Antibody mutations against splicing factor U2af large subunit A

The target is splicing factor U2af large subunit A from Noccaea caerulescens, possibly a single domain of it: MHARRLHVSRLPPTASVLSLASFFNGAMLAVGGTTGAVVSVCIDFIKKYALVEMRTVEEAKAVMLLDGLSFEGYPVVVRRPRDFNHYAA

The starting antibody Fv, with its heavy chain (HC) and light chain (LC) each numbered sequentially, was: VH: QVQLVQSGAEVKKPGSSVKVSCKASGYIFLLSNIHWVRQAPGQGLEWMGWILIFLGDTQYNEKFKGRVTITADKSTSTAYMELSSLRSEDTAVYYCARLGNESNYWGQGTTVTVSS VL: DIQMTQSPSSLSASVGDRVTITCKASQNIDNELAWYQQKPGKAPKSLISSASTLQSGVPSRFSGSGSGTDFTLTISSLQPEDFATYFCQQRYTSRWTFGQGTKVEIK

Folding the sequences together gives this model.
Amino acid sequence: MHARRLHVSRLPPTASVLSLASFFNGAMLAVGGTTGAVVSVCIDFIKKYALVEMRTVEEAKAVMLLDGLSFEGYPVVVRRPRDFNHYAA
Amino acid sequence: QVQLVQSGAEVKKPGSSVKVSCKASGYIFLLSNIHWVRQAPGQGLEWMGWILIFLGDTQYNEKFKGRVTITADKSTSTAYMELSSLRSEDTAVYYCARLGNESNYWGQGTTVTVSS
Amino acid sequence: DIQMTQSPSSLSASVGDRVTITCKASQNIDNELAWYQQKPGKAPKSLISSASTLQSGVPSRFSGSGSGTDFTLTISSLQPEDFATYFCQQRYTSRWTFGQGTKVEIK
Repeated sequence: MHARRLHVSRLPPTASVLSLASFFNGAMLAVGGTTGAVVSVCIDFIKKYALVEMRTVEEAKAVMLLDGLSFEGYPVVVRRPRDFNHYAA
Repeated sequence: QVQLVQSGAEVKKPGSSVKVSCKASGYIFLLSNIHWVRQAPGQGLEWMGWILIFLGDTQYNEKFKGRVTITADKSTSTAYMELSSLRSEDTAVYYCARLGNESNYWGQGTTVTVSS
Repeated sequence: DIQMTQSPSSLSASVGDRVTITCKASQNIDNELAWYQQKPGKAPKSLISSASTLQSGVPSRFSGSGSGTDFTLTISSLQPEDFATYFCQQRYTSRWTFGQGTKVEIK
């Protein structure tokens, strides 16, 4: 259900749908993936988090490695959504 | 095992440049930031800048006014910091660091001495 | 930039003493504060991350607390090997800033 979604927090004030998508897509390309890995980005600017949906479960697993990397000057936090069931994945 | 191994000590004259290397191993180099931090004798730690390897994005401390350049060679898993127009106050130990939310790795440090 | 202010700049204490070092950030940094120990000629050693998370291999006499702008490193019973300089660092942004350091001298 949420196996393709990621909760991304600690977002910089400069974050946008485009810049987050470029960051996640760029990471997938760097490790040998293909373009179009990010399906959607939804940003809550008040709570300063995003929900990022990847094209596949495997791509969602791979982008967990972005946790702590500098996105536009901020070390972002990448986690599974709170209701993600690790056992079922 | 994550390791950051830096190049050896350097003695430089004022006005010249120094380029310090930091070879990384034990993790996916492309998916990392490398930061550079220096420490003058008897002084605190001073952040110089970072590079995000897979994008090549960099950010620098404005104190250095474009004298610092941080680069990486993806094929050798090596980051570099170059400091130009050296002055005596640039005498310091220079560190590379990969510090994440749950991981903290420092290079061993490279002593750069600037003397006339 | 986020300014980090440590106090005291130095202190002298006896073995067994409780030592407290404080660090104040110029703005809210949530819990994104790290503490380091540095001995002469050595790279900094990580003690605490995320304000209170003790790093692997660090003795339990070290602890960290605080959030927002005010943070504390505590050594519950000072040992001879704890003679060192201690630094705080904010990781709230990737433009790292460090406290000026606190030198701890053993009497």

All structures and effects described here were predicted by computer, and none was measured.

Round 1. HC E102→R reversed the charge of a CDR-H3 residue that had no consistent target contact. The variant ranked level with the starting design, which remained the reference. Arginine found no partner either.

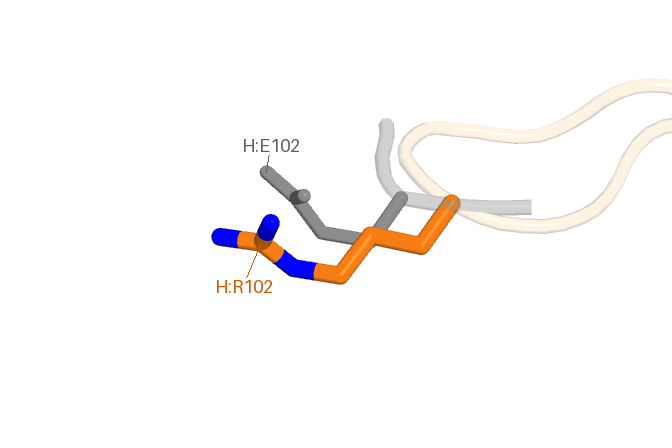
HC E102→R, with no target residue near enough to draw; in the close-ups, old side chains are gray, new ones orange and target residues blue. Each close-up shows one of several predicted models, with close polar atoms joined by dashes; the description keeps to bonds found in a majority of the models.

Round 2. HC L31→R/L55→I/N101→S were combined with LC R95→Q. HC L31 lay against target A27, V31 and L65, HC L55 and N101 grazed target F23 and D67 respectively, and LC R95 had no lasting contact. The set ranked far worse and gave no reliable pose. Placing arginine's charge in a hydrophobic patch was a plausible cause, though no mutation was isolated.

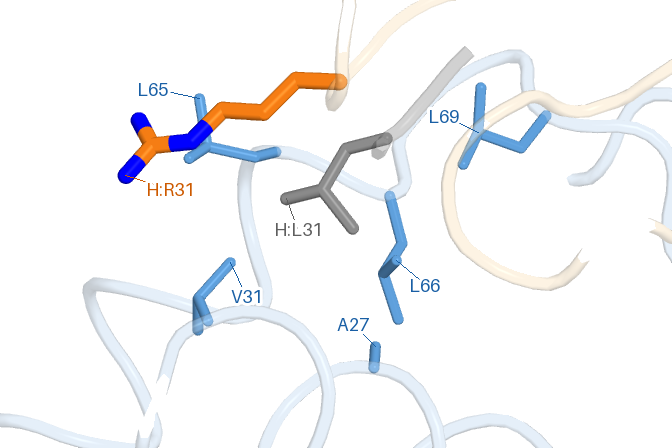
HC L31→R overlaid on the reference pose, with target A27, V31 and L65.

Round 3. HC L30→W/S32→A/F54→L came with LC Y92→Q. HC L30 rested on target A30, HC S32 brushed target L69, and HC F54 covered target helix residues F23, G26, A27 and A30. LC Y92 contacted target R10, including through a backbone hydrogen bond. The variant underperformed badly in silico. With no dependable pose, the loss could not be traced to any one change.

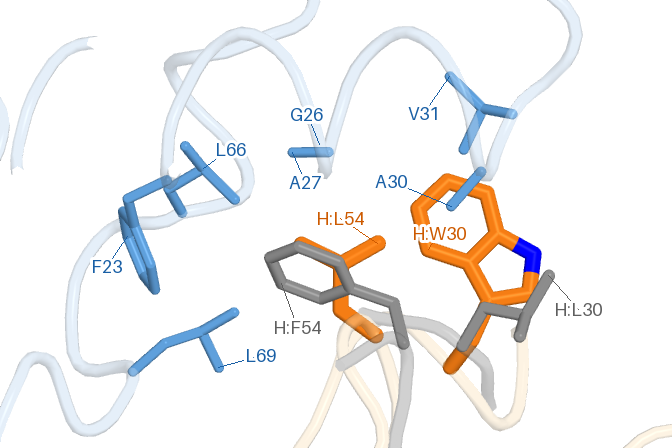
HC F54→L/L30→W overlaid on the reference pose, with target F23, G26, A27, A30 and V31.

Round 4. HC E102→R returned alongside LC E32→R, which replaced a CDR-L1 glutamate salt-bridged to target R10. The pair ranked better and became the reference. LC R32 lay against target R10 despite their like charges, HC R102 remained unengaged, and HC F54 reached target L66. Since HC E102→R alone had changed little, the LC mutation probably mattered, but the contacts did not explain why giving up a salt bridge helped.

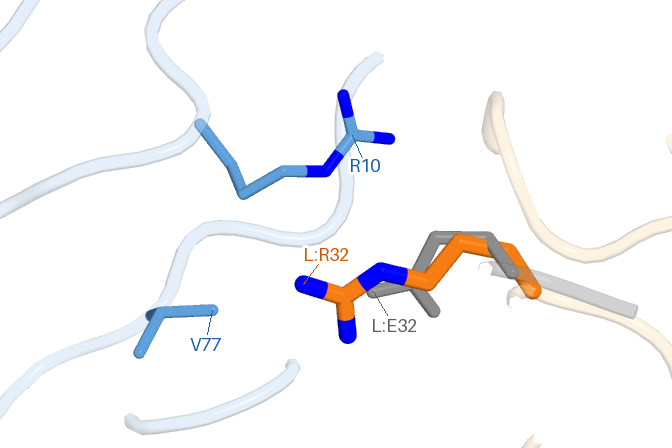
LC E32→R beside target R10 and V77.

Round 5. LC Y92→F removed the hydroxyl from a CDR-L3 residue that leaned on target R10 and bonded to it through its backbone. The mutation was predicted to be harmless but no improvement, and was not kept. Phenylalanine only skimmed target R10, Y74 and P75, while LC D30 gained contact with R10, perhaps compensating.

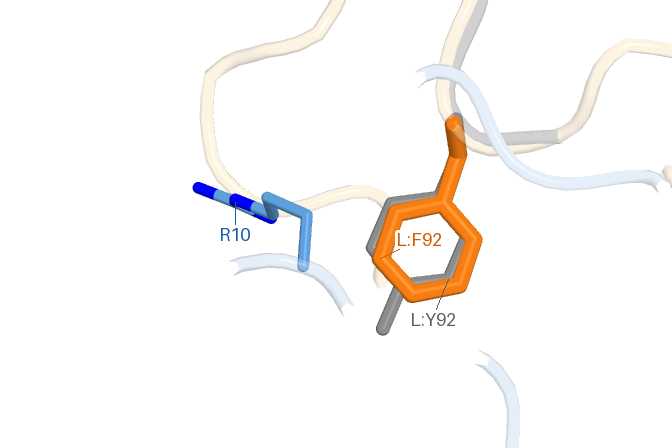
LC Y92→F beside target R10.

Round 6. HC F54→L was tried alone, replacing the CDR-H2 ring that spanned target F23, G26, A27, A30 and L66. It ranked far worse. Leucine no longer reached target F23 or L66, and HC L31 lost target A27. Glycine and alanine leave a shallow surface on this helix, which a broad, flat ring probably covers better than a shorter, branched side chain.

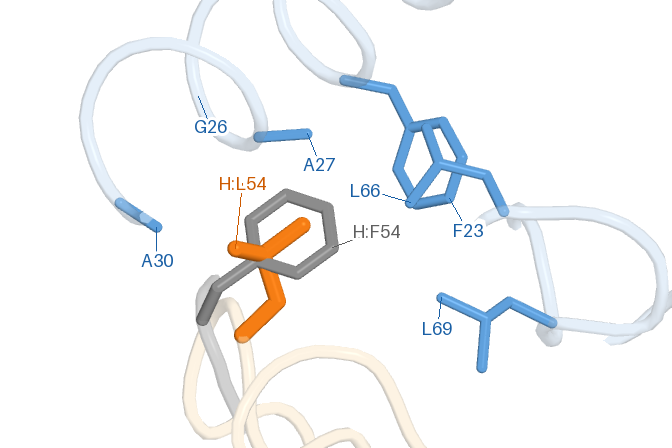
HC F54→L with target F23, G26, A27, A30 and L66.

Round 7. HC L55→W enlarged the neighboring residue, which had only a slight contact with target F23. This was predicted to be very harmful, and no convincing pose emerged. The bulky indole may not have fitted beside the helix, suggesting that a light contact need not mean spare room.

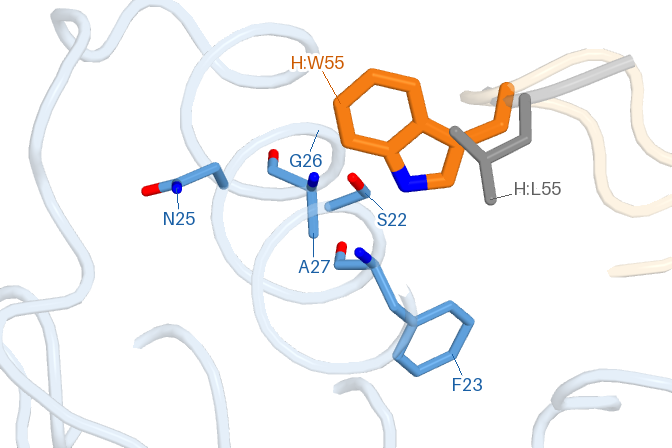
HC L55→W overlaid on the reference pose, with target S22, F23, N25 and G26.

Round 8. HC S32→R/L99→N altered residues that grazed target L69 and G68 respectively. The variant underperformed the reference. HC R32 formed hydrogen bonds to the backbone of target L65 and D67, and HC N99 to that of G68. However, HC L31 shifted from target L65 to L66, HC N33 lost its packing against target S70, and HC F54 left target L66. The new bonds apparently did not repay the disturbed packing and the cost of burying polar groups.

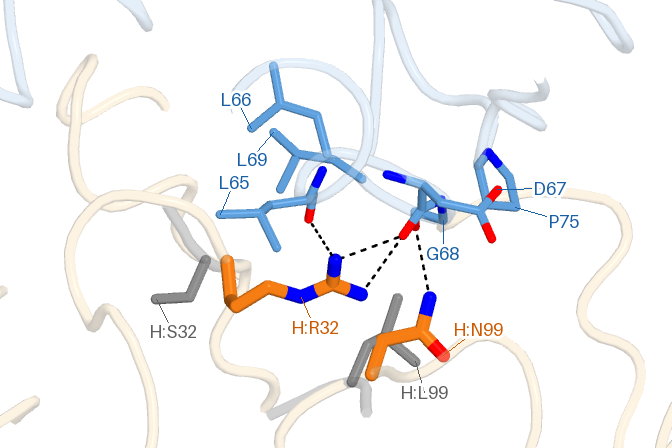
HC S32→R/L99→N with target L65, D67, G68 and L69.

Round 9. HC L52→I was paired with LC R32→M. The leucine sat against target F23 and L69, and the arginine against target R10. The pair ranked far worse. Methionine kept the R10 contact, but isoleucine left both hydrophobic partners for target S70, and HC N33 lost a hydrogen bond to that serine. Isoleucine branches nearer the backbone and may have fitted poorly, although it was not tested alone.

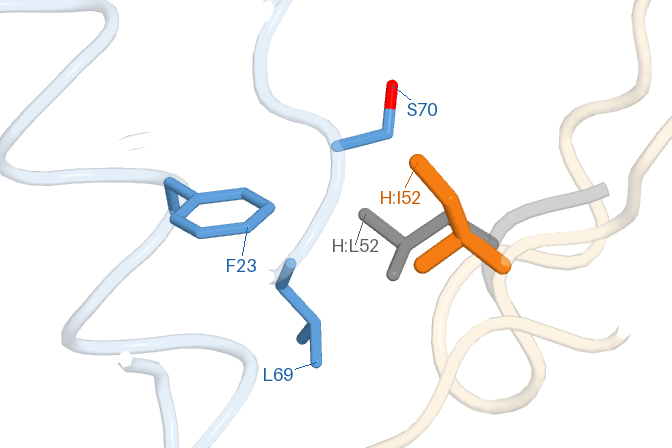
HC L52→I with target F23, L69 and S70.

Round 10. HC N33→E/D57→E/N101→H were joined by LC N31→D. HC N33 was hydrogen-bonded to the backbone and side chain of target S70, HC N101 brushed target D67, and the other two had no regular contact. This set outperformed the reference in silico and replaced it. HC E33 preserved both S70 bonds, HC H101 lay against target D67 and hydrogen-bonded to it, and LC D31 just reached target R10. HC E57 stayed unengaged, and HC F54 lost target L66. Histidine's fuller contact and the extra acid near R10 were plausible contributors, but their effects could not be separated.

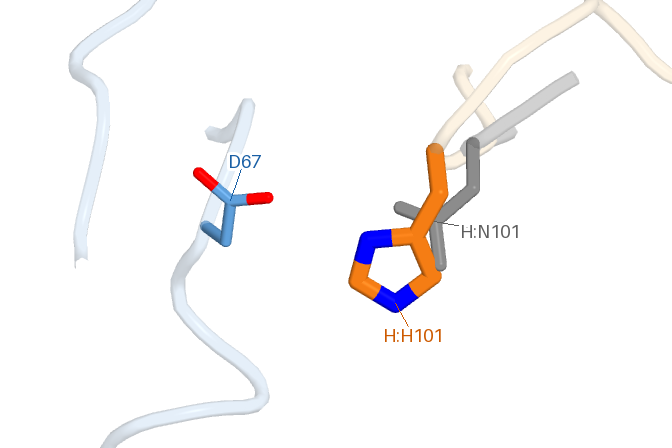
HC N101→H beside target D67.

Round 11. HC L30→I/E33→F changed a leucine at the edge of target A30 and the glutamate bonded to target S70. The result ranked far worse, without a trustworthy pose. Phenylalanine cannot reproduce glutamate's side-chain hydrogen bonds, making it the likelier cause, though the isoleucine may have contributed.

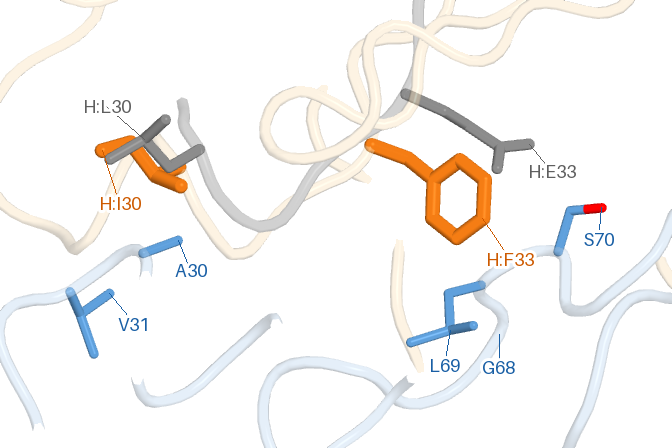
HC E33→F/L30→I with target A30, V31, L69 and S70.

Round 12. LC W96→P replaced a CDR-L3 tryptophan that had no stable target contact. It was predicted to be helpful and was carried into the reference. Proline made no contact either, but HC I28 now met target L65, and HC H101 settled against target P75 and bonded to its backbone, while LC T93 lost target Y74. The effect was presumably indirect, with a smaller, more rigid residue letting nearby loops reseat.

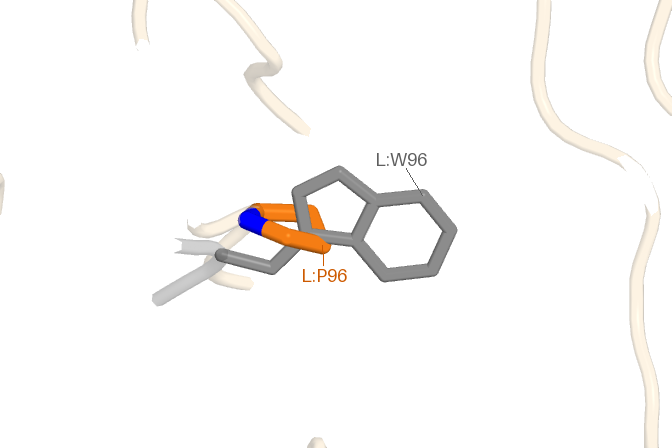
LC W96→P, with no target residue near enough to draw.

Round 13. HC L52→I/F54→L were combined with LC R91→A/S94→R. The HC pair covered target L69 and the F23 helix. LC R91 bonded to the target G68 backbone and touched P75, while LC S94 bonded to target S70 and the backbone of G73 and Y74. The variant underperformed severely and yielded no reliable pose. HC F54→L had been damaging alone, and the LC changes probably disrupted hydrogen bonds as well.

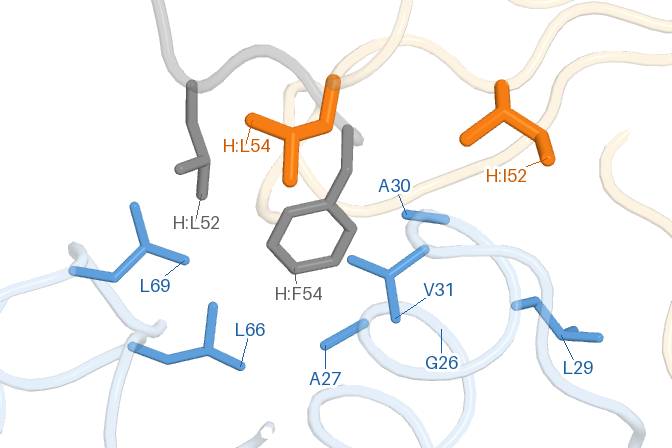
HC F54→L/L52→I with target G26, A27, A30 and L69.

Round 14. HC L30→F/L52→F/F54→L came with LC D31→E. HC L30 skimmed target A30, HC L52 and F54 shared target F23, and LC D31 was by now salt-bridged to target R10. The combination ranked far worse. HC F30 reached target V31, HC F52 held target F23 and L69, and LC E31 kept the bridge. But HC L54 retained only target A27 and A30, HC L31 lost target A27 and V31, and HC I28 lost target L65. Rings added nearby apparently could not replace the one at HC 54.

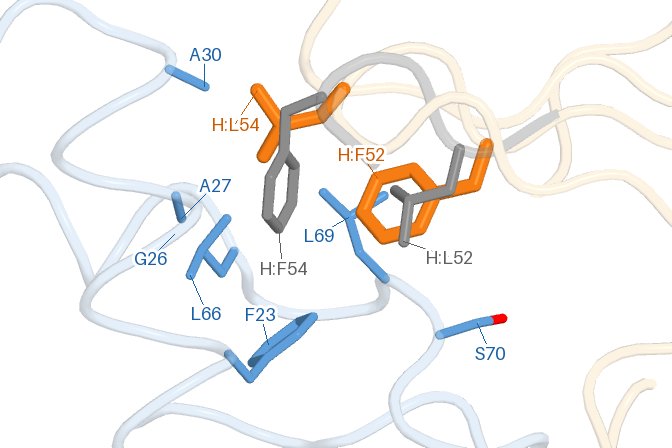
HC F54→L/L52→F with target F23, A27, A30 and L69.

Round 15. LC D30→E lengthened an acid that lay against target R10 and formed a salt bridge with it. The ranking hardly moved, and the reference stood. Glutamate kept the bridge with less packing, suggesting that either acid could serve this flexible partner.

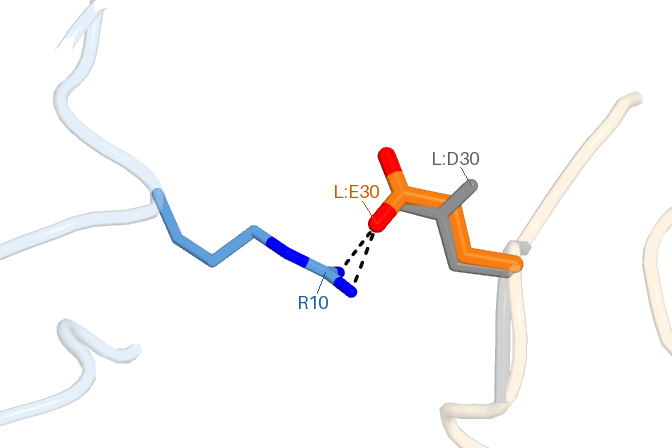
LC D30→E beside target R10.

Round 16. HC E33→N and LC R32→E restored the starting residues at positions facing target S70 and R10 respectively. The double reversion ranked worse. Asparagine kept both S70 bonds but lost the packing there. LC E32 regained its salt bridge, while LC D31 lost its own and LC D30 lost packing against R10. Three adjacent acids may have competed for one arginine, although the HC change could also have been responsible.

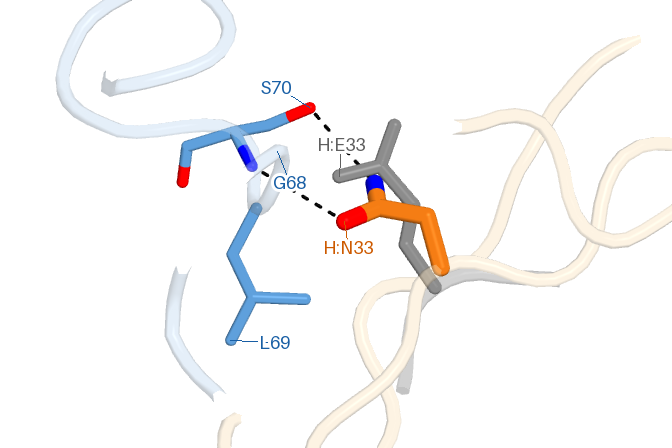
HC E33→N with target G68, L69 and S70.

Round 17. LC R32→Q removed the positive charge lying next to target R10. It was predicted to be neutral and was not adopted. Glutamine kept the contact and added a hydrogen bond to R10. A positive charge therefore seemed unnecessary here, and the gain in round 4 may have owed more to removing glutamate.

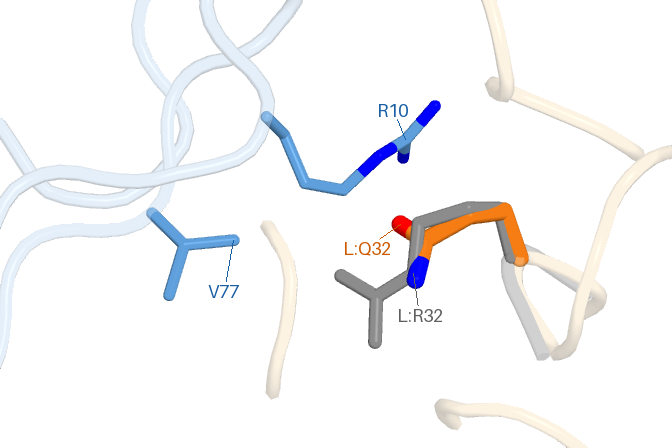
LC R32→Q beside target R10 and V77.

Round 18. HC R102→S/N104→G trimmed two CDR-H3 residues, the first just grazing target D67 and the second without consistent contact. The variant ranked about the same, leaving the reference unchanged. Neither new residue engaged the target. HC H101 lost its bond to the target P75 backbone, while LC R91 gained one to target S70. Both trimmed side chains appeared dispensable.

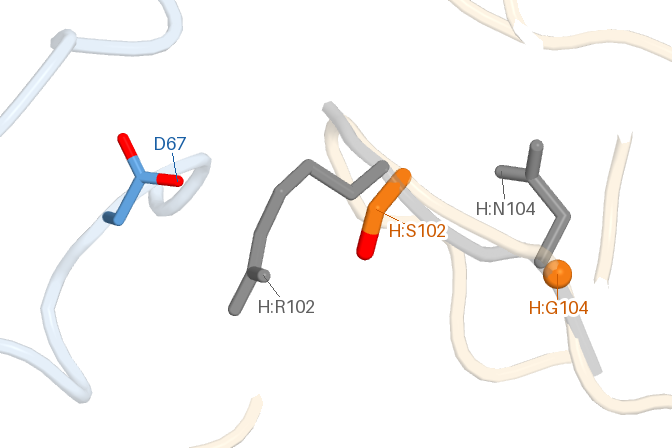
HC R102→S/N104→G near target D67.

The best design was the reference from round 12, carrying HC N33→E/D57→E/N101→H/E102→R and LC N31→D/E32→R/W96→P. It ranked far better than the start and had a confidently predicted interface: VH: QVQLVQSGAEVKKPGSSVKVSCKASGYIFLLSEIHWVRQAPGQGLEWMGWILIFLGETQYNEKFKGRVTITADKSTSTAYMELSSLRSEDTAVYYCARLGHRSNYWGQGTTVTVSS VL: DIQMTQSPSSLSASVGDRVTITCKASQNIDDRLAWYQQKPGKAPKSLISSASTLQSGVPSRFSGSGSGTDFTLTISSLQPEDFATYFCQQRYTSRPTFGQGTKVEIK

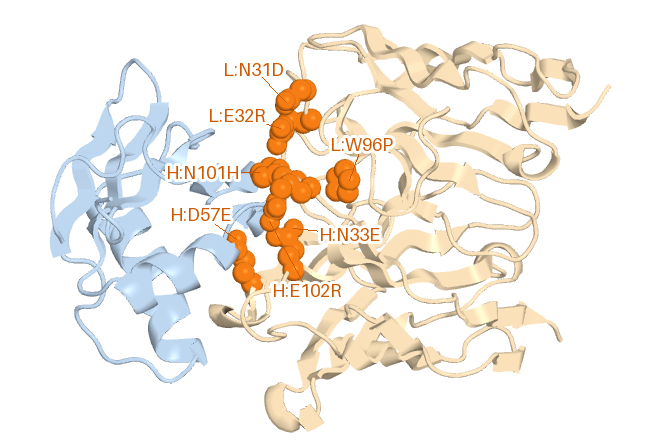
The final complex, with the target pale blue, the antibody pale orange and side chains that differ from the start as orange spheres.

Against the target's helices, the predictions favor close-fitting hydrophobic residues. The clearest case is phenylalanine at HC 54, over target F23, G26, A27 and A30. Around it, the favored design has leucines at HC 31, 52 and 55 and isoleucine at HC 28, together reaching target F23, A27, V31, L65 and L69.

Along the target's strands, the predictions favor hydrogen bonding that leaves this packing intact. HC E33 and LC S94 bond to target S70, with HC W50 resting against it. LC R91 bonds to the target G68 backbone, and HC H101 touches target D67 and V77 while bonding to the backbone of P75 and V76. Behind these contacts, proline is preferred to tryptophan at LC 96. Near target R10, the favored arrangement is acids at LC 30 and 31, with arginine or glutamine at LC 32.

The predictions argue most directly against leucine at HC 54 and tryptophan at HC 55. On the weaker evidence of combined mutations, they also disfavor arginine at HC 31 or 32, isoleucine at HC 52, phenylalanine at HC 33 and glutamate at LC 32.